# Shaping a nanobody against a bacterial HIT domain-containing protein

Target sequence: MRCVFCAIRDGQLPANVVAEDAQAFAILDINPINDGHTLVIPRTHAETLFDMAEEDVVATVRLARRVADGIRRGLQPDGLNLLQNNGAAAFQTVPHFHVHVIPRWEDDRKGFTWDLVPGSPSRMRAIADRIRAAL

Starting nanobody (VHH): QVQLQESGGGLVQAGGSLRLSCAASGSDFFILGMGWYRQAPGKEREFVAGIYQAGATKYADSVKGRFTISRDNDTVYLQMNSLKPEDTAVYYCAARVVFAGGLYEPTEYWGQGTQVTVSS

Predicted starting complex, target first:
Amino acid sequence: MRCVFCAIRDGQLPANVVAEDAQAFAILDINPINDGHTLVIPRTHAETLFDMAEEDVVATVRLARRVADGIRRGLQPDGLNLLQNNGAAAFQTVPHFHVHVIPRWEDDRKGFTWDLVPGSPSRMRAIADRIRAAL
Amino acid sequence: QVQLQESGGGLVQAGGSLRLSCAASGSDFFILGMGWYRQAPGKEREFVAGIYQAGATKYADSVKGRFTISRDNDTVYLQMNSLKPEDTAVYYCAARVVFAGGLYEPTEYWGQGTQVTVSS
């Protein structure tokens, strides 16, 4: 499968690169939620968080923070989301791990809402036990 | 350039099934996503289903639970089950692509369309 992020890393496709270092690069999203919507991408190809070496996760998030700081100063949004999707159920669109940095403004009408359900204490305790046992 | 070729349309009785396919061909392109739109006589073209490179999917409410979109490399499929007369339309394959060596600006390509007719 051909990867557009690998093609950008390798100079086969141009992009608006806003930051980069030896381990990761940051480009504007071509379908932005808001102005400044940026993707921070490790140079190493791994499809999801679960395929990533820990060093590459750290490097990618470190660059994402630098990008977020630049967005805060340069675009002065009212808020900001960091979002990383793993798998089709979480709406991952490109099969290469990437972190979204999304500037937000009051009244931008970009919904980021979930249908929340109150938790059951006993069910929550059982779920916590299962997660701890699998760590 | 990219060419999209649809196939699999036809006439089917209500409750029946059809599977559409669409193959993208050309040189030096990367597919960001593919999908299906449809246009009934006298109506505007409407979105039916879409799939991204990593497998994320979107469906129009009118087809959820009945239609399934899938992809194998540069070919997209639409499995249409429990067809209704209201599904009668020309179905168009669409793809958003970028070209190697070009600008990072997606271009949308469309197929010629394939007729789906669902009789009562």

The site on this HIT domain-containing protein is largely hydrophobic. It takes in the target's N-terminal region, including R2, helical V4 and I8, and a loop from Q12 to A15, along with the stretch from I27 to N31 and a loop from F91 to P95.

Every structure and every effect on binding described here is predicted by computation, not measured. Numbering is sequential along each chain and follows no antibody scheme. Each trial makes one substitution in the parent, the best nanobody so far.

## CDR2 and the target's F91–P95 loop

Problem: What does A54->M do in CDR2?

Solution: Computed binding goes down. A54 nestles against target Q92, T93, V94 and P95, sharing a backbone hydrogen bond with T93. The methionine variant cannot be placed reliably, which suggests too little room for a long side chain.

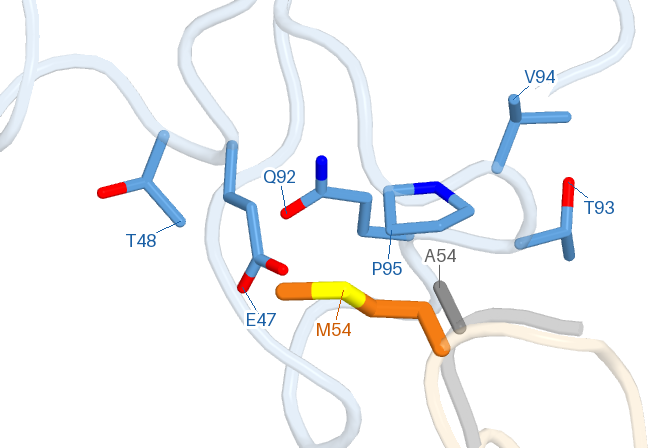
A54->M with target Q92, T93, V94 and P95; in close-ups the old side chain is gray, the new one orange and target residues blue. The close-ups each come from a single predicted structure, whose polar contacts are dashed; the text counts only contacts that most of the models share.

Problem: How does Y52->D fare in the same loop?

Solution: Predicted affinity falls steeply. Y52 lies against target F91 and T93, whereas aspartate yields no dependable pose. A short, charged group probably cannot replace a ring beside phenylalanine.

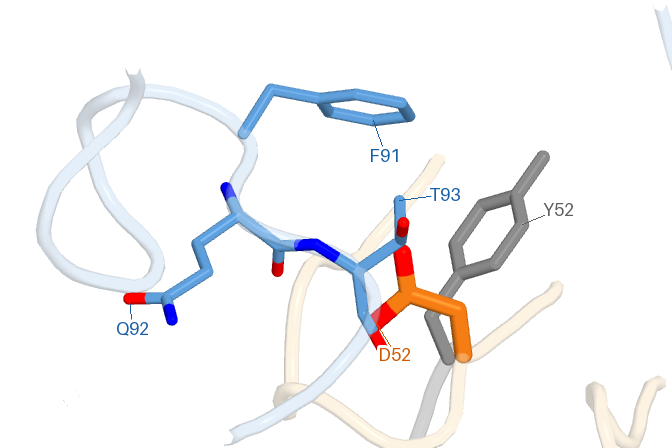
Y52->D, laid onto the parent's pose, with target F91, Q92 and T93.

## CDR3 along target P14, I30 and N31

Problem: What follows from R96->V in CDR3?

Solution: Computed binding holds about level, and the parent stays. R96 hydrogen-bonds to target N31, while valine makes no lasting contact, so that bond appears dispensable.

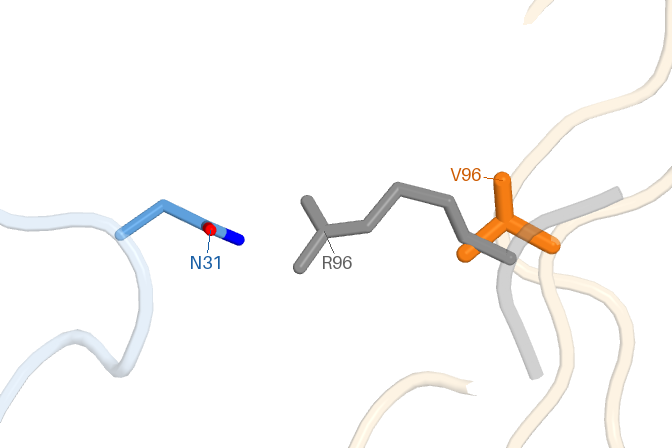
R96->V with target N31.

Problem: And G102->W, farther along CDR3?

Solution: This is predicted to diminish binding. G102 only grazes target P14, and with tryptophan the pose becomes uncertain. The bulky ring may disturb the loop's shape.

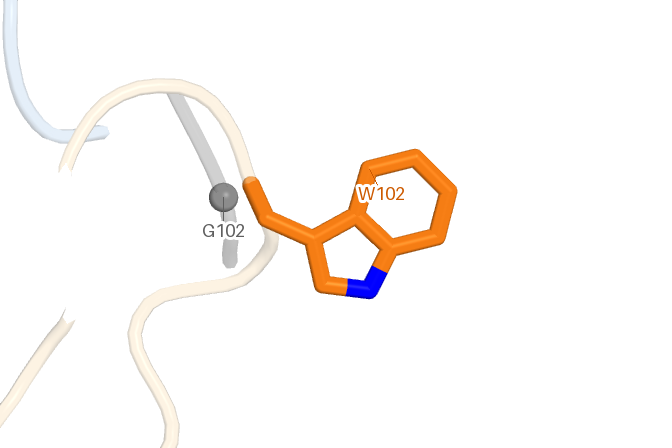
G102->W, with no target residue near enough to draw.

Problem: What happens when Y104->W enlarges a CDR3 ring?

Solution: Predicted affinity is essentially unchanged, so tyrosine remains. Y104 rests on target I8, P14 and I30. Tryptophan keeps I8 and I30 and trades P14 for V4, L13 and A15, showing that wider contact need not bring a gain.

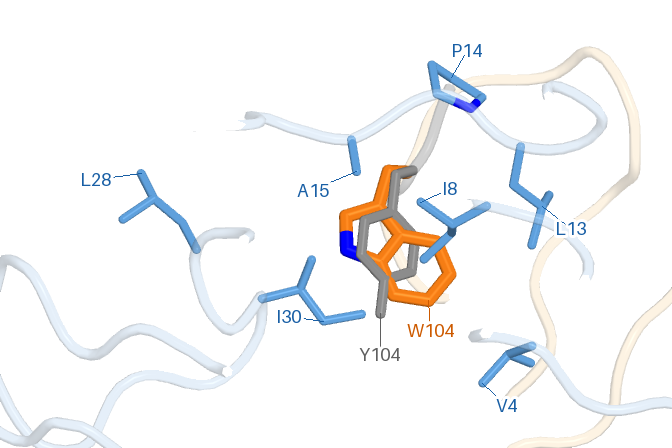
Y104->W with target V4, I8, L13, P14, A15 and I30.

Problem: What if Y104->F removes the hydroxyl instead?

Solution: It roughly ties with the parent and is set aside. Phenylalanine keeps target P14 and I30 and exchanges I8 for L13. This hydrophobic patch seems to accept any of these rings.

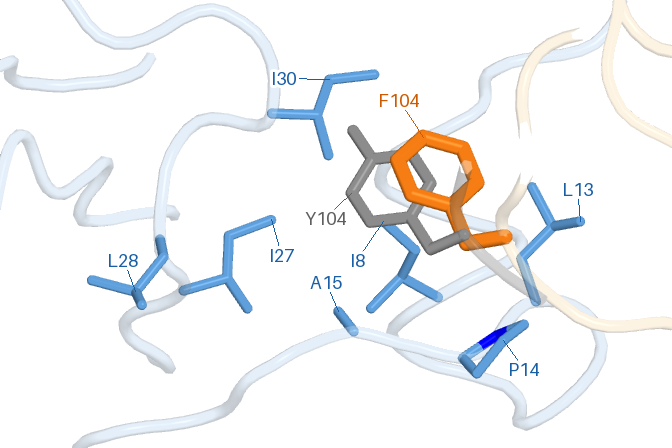
Y104->F with target I8, L13, P14 and I30.

## Across CDR2 and CDR3

Problem: In CDR2, how does the uncharged substitution Y52->N compare?

Solution: It is far inferior to the parent by the score. Tyrosine's packing against target F91 and T93 again gives way to an unreliable pose. Since asparagine and aspartate both fare badly, the missing ring is a likelier cause than charge.

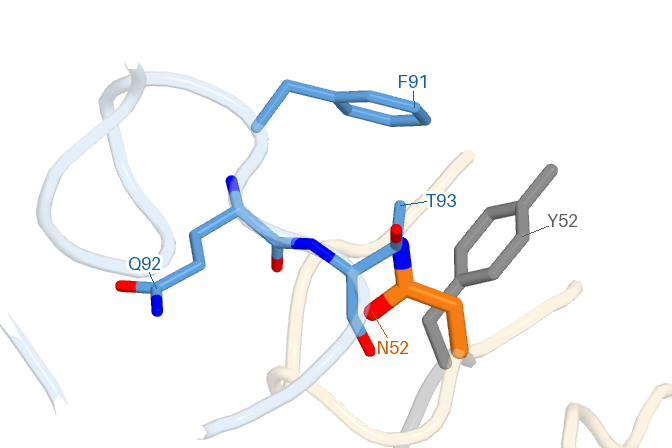
Y52->N, laid onto the parent's pose, with target F91, Q92 and T93.

Problem: What does L103->P do to CDR3?

Solution: Computed binding goes up, and this becomes the parent. Leucine brushes target P14, and proline brushes L13 and P14. Such faint contacts explain little, though proline may steady the loop by restricting its backbone.

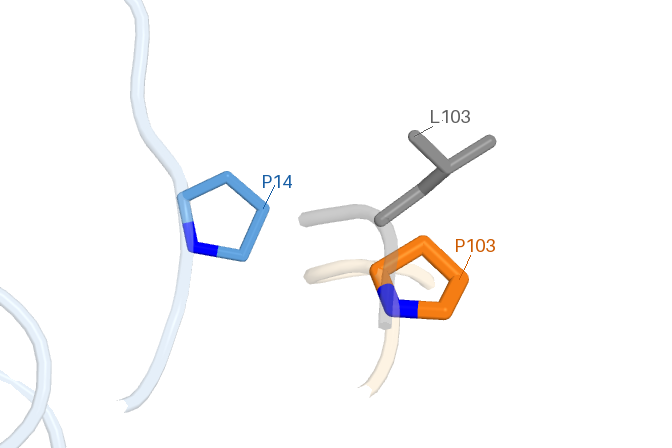
L103->P with target P14.

Problem: What comes of adding a charge to CDR2 with Q53->E?

Solution: Predicted affinity rises, and E53 is carried forward. Glutamine touches target M1 and P95 and hydrogen-bonds to the R2 backbone. Glutamate keeps P95 and makes a backbone hydrogen bond with target T93. Elsewhere, binder R96 bonds to target N31, and binder Y104 gains a backbone bond with target P14 and contact with A15. The negative charge may suit nearby target R2, although no salt bridge appears.

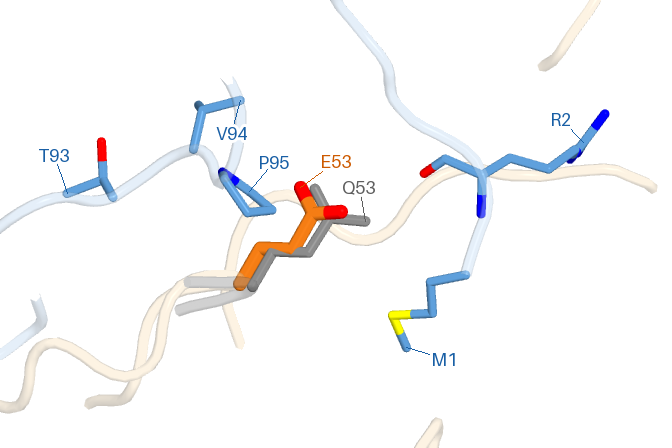
Q53->E with target M1, R2, T93 and P95.

Problem: Next door, what is the effect of A54->Y?

Solution: Computed binding goes down sharply. Alanine's close fit against target Q92 through P95 is replaced by no convincing pose. Together with methionine, this points to a tight size limit.

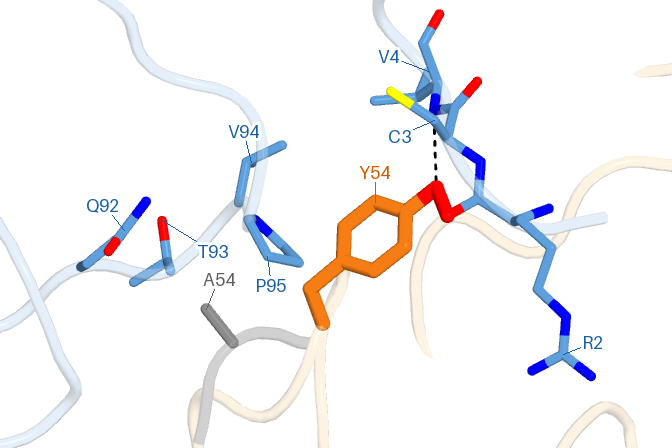
A54->Y with target R2 through V4 and Q92 through P95.

## CDR1 and CDR3 around target R2, L13 and I30

Problem: How does the nanobody respond to D28->Q in CDR1?

Solution: The change is predicted to diminish binding greatly. D28 forms a salt bridge with target R2, whereas glutamine finds no stable partner. Binder Y104 also loses target V4, A15 and its backbone bond with P14, so the charge pair may help position the wider interface.

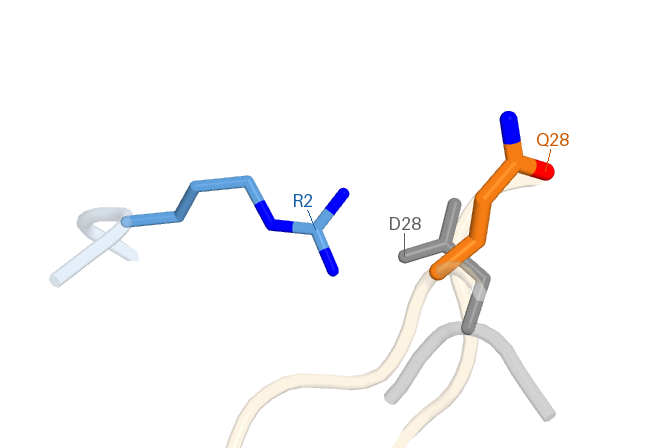
D28->Q with target R2.

Problem: What about P106->L, late in CDR3?

Solution: It is superior by the score and joins the parent. Both residues lean on target I30, and the bonds from binder R96 to target N31 and binder G101 to target Q12 disappear. Leucine may fit that hydrophobic neighbor better, but the contacts alone do not explain the gain.

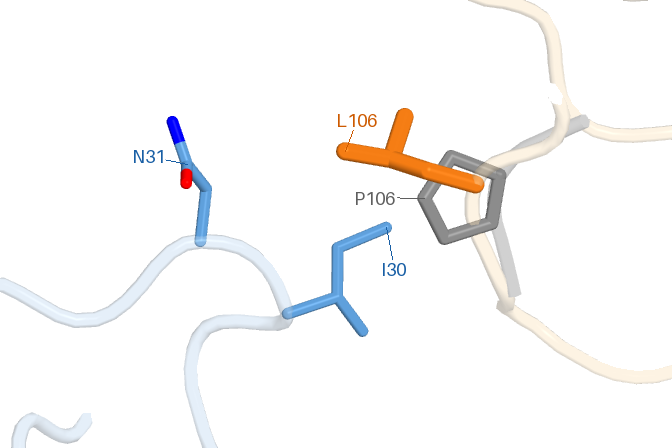
P106->L with target I30 and N31.

Problem: What does a larger side chain, A100->L, do in mid-CDR3?

Solution: Computed binding scarcely moves, and alanine stays. A100 skims target R2 and L13, while leucine packs against Q12. Binder G101 regains its bond with target Q12, but binder D28 loses its salt bridge, and these effects may cancel.

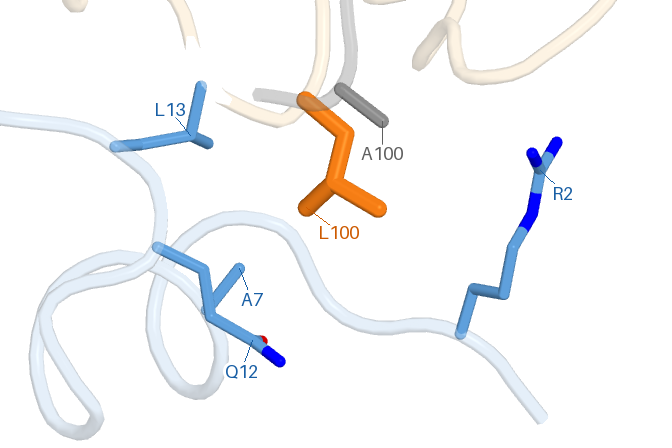
A100->L with target R2, A7, Q12 and L13.

Problem: And V98->Y in the same loop?

Solution: Predicted affinity falls a long way. Valine touches target L13, while tyrosine also reaches V4, P14 and I30 and hydrogen-bonds to the P14 backbone. Binder Y104 leaves target V4 and I8 for P14 and N16, and target R2 switches its salt bridge from binder D28 to D74. The new ring seems to gain its contacts by displacing more useful ones.

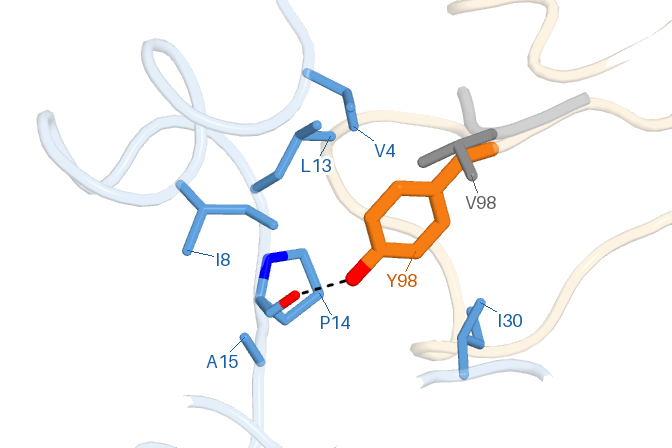
V98->Y with target V4, I8, L13, P14 and I30.

## The CDR2 and CDR3 turns

Problem: What happens when E53->L makes this CDR2 position hydrophobic?

Solution: The variant is inferior by the score. Leucine preserves the backbone bond with target T93 and the packing against P95, and binder R96 regains target N31. Glutamate thus outdoes both glutamine and leucine, plausibly through its charge.

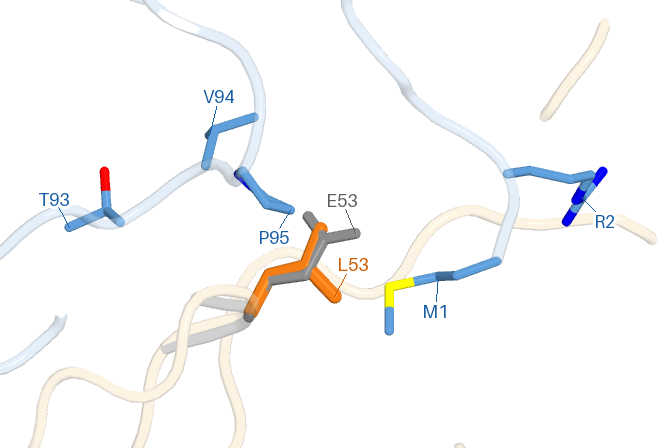
E53->L with target M1, R2, T93 and P95.

Problem: How does G102->E fare in CDR3?

Solution: It is predicted to boost binding and is kept. Like glycine, glutamate only grazes target Q12, L13 and P14. Binder G101 recovers its backbone bond with target Q12 and binder Y104 gains target L13, while binder F29 loses a backbone bond to target R2. The benefit may be indirect, with the loop accommodating a flexible, polar side chain better than it does tryptophan.

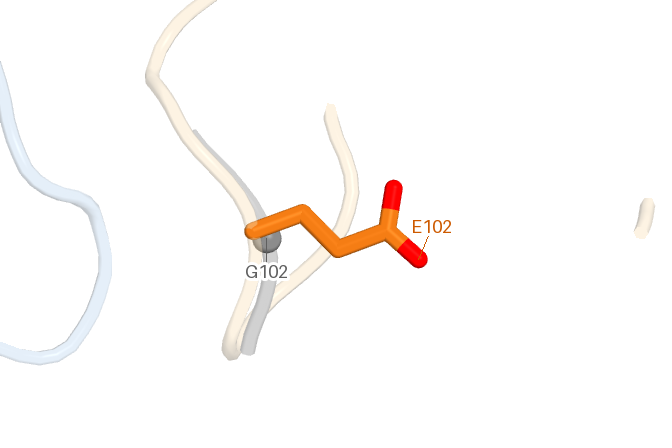
G102->E, with no target residue near enough to draw.

## The whole interface

The best design combines Q53->E/G102->E/L103->P/P106->L. It is far superior to the start by the score, and its interface is predicted with confidence.

Final sequence: QVQLQESGGGLVQAGGSLRLSCAASGSDFFILGMGWYRQAPGKEREFVAGIYEAGATKYADSVKGRFTISRDNDTVYLQMNSLKPEDTAVYYCAARVVFAGEPYELTEYWGQGTQVTVSS

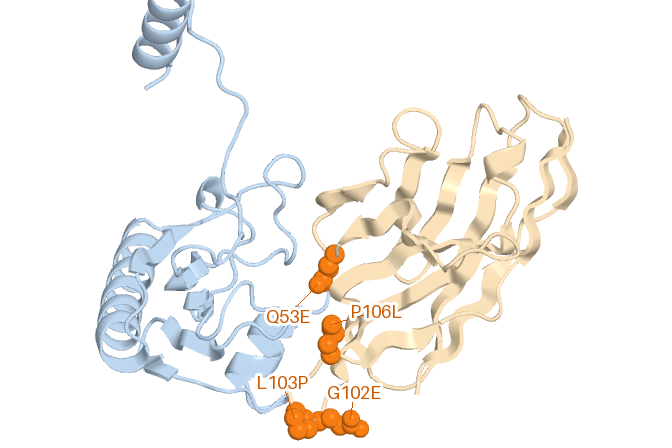
The final complex, with the target pale blue, the binder pale orange and side chains that differ from the start as orange spheres.

Against the target's F91–P95 loop, the predictions favor a binder with an aromatic ring at 52, an acid at 53 and a small residue at 54. In CDR1 they favor acidic D28 opposite target R2. Binder F30 and L32 cover the neighboring helix, though neither is tested.

In CDR3 they favor compact V98 against target L13, an aromatic residue at 104 over the hydrophobic patch, and leucine at 106 beside target I30. Glutamate at 102 and proline at 103 help despite minimal contact, while R96 appears optional.

The substitutions to avoid, by these predictions, are short polar residues at binder position 52, leucine at 53, bulk at 54 or 98, tryptophan at 102, and loss of the charge at 28.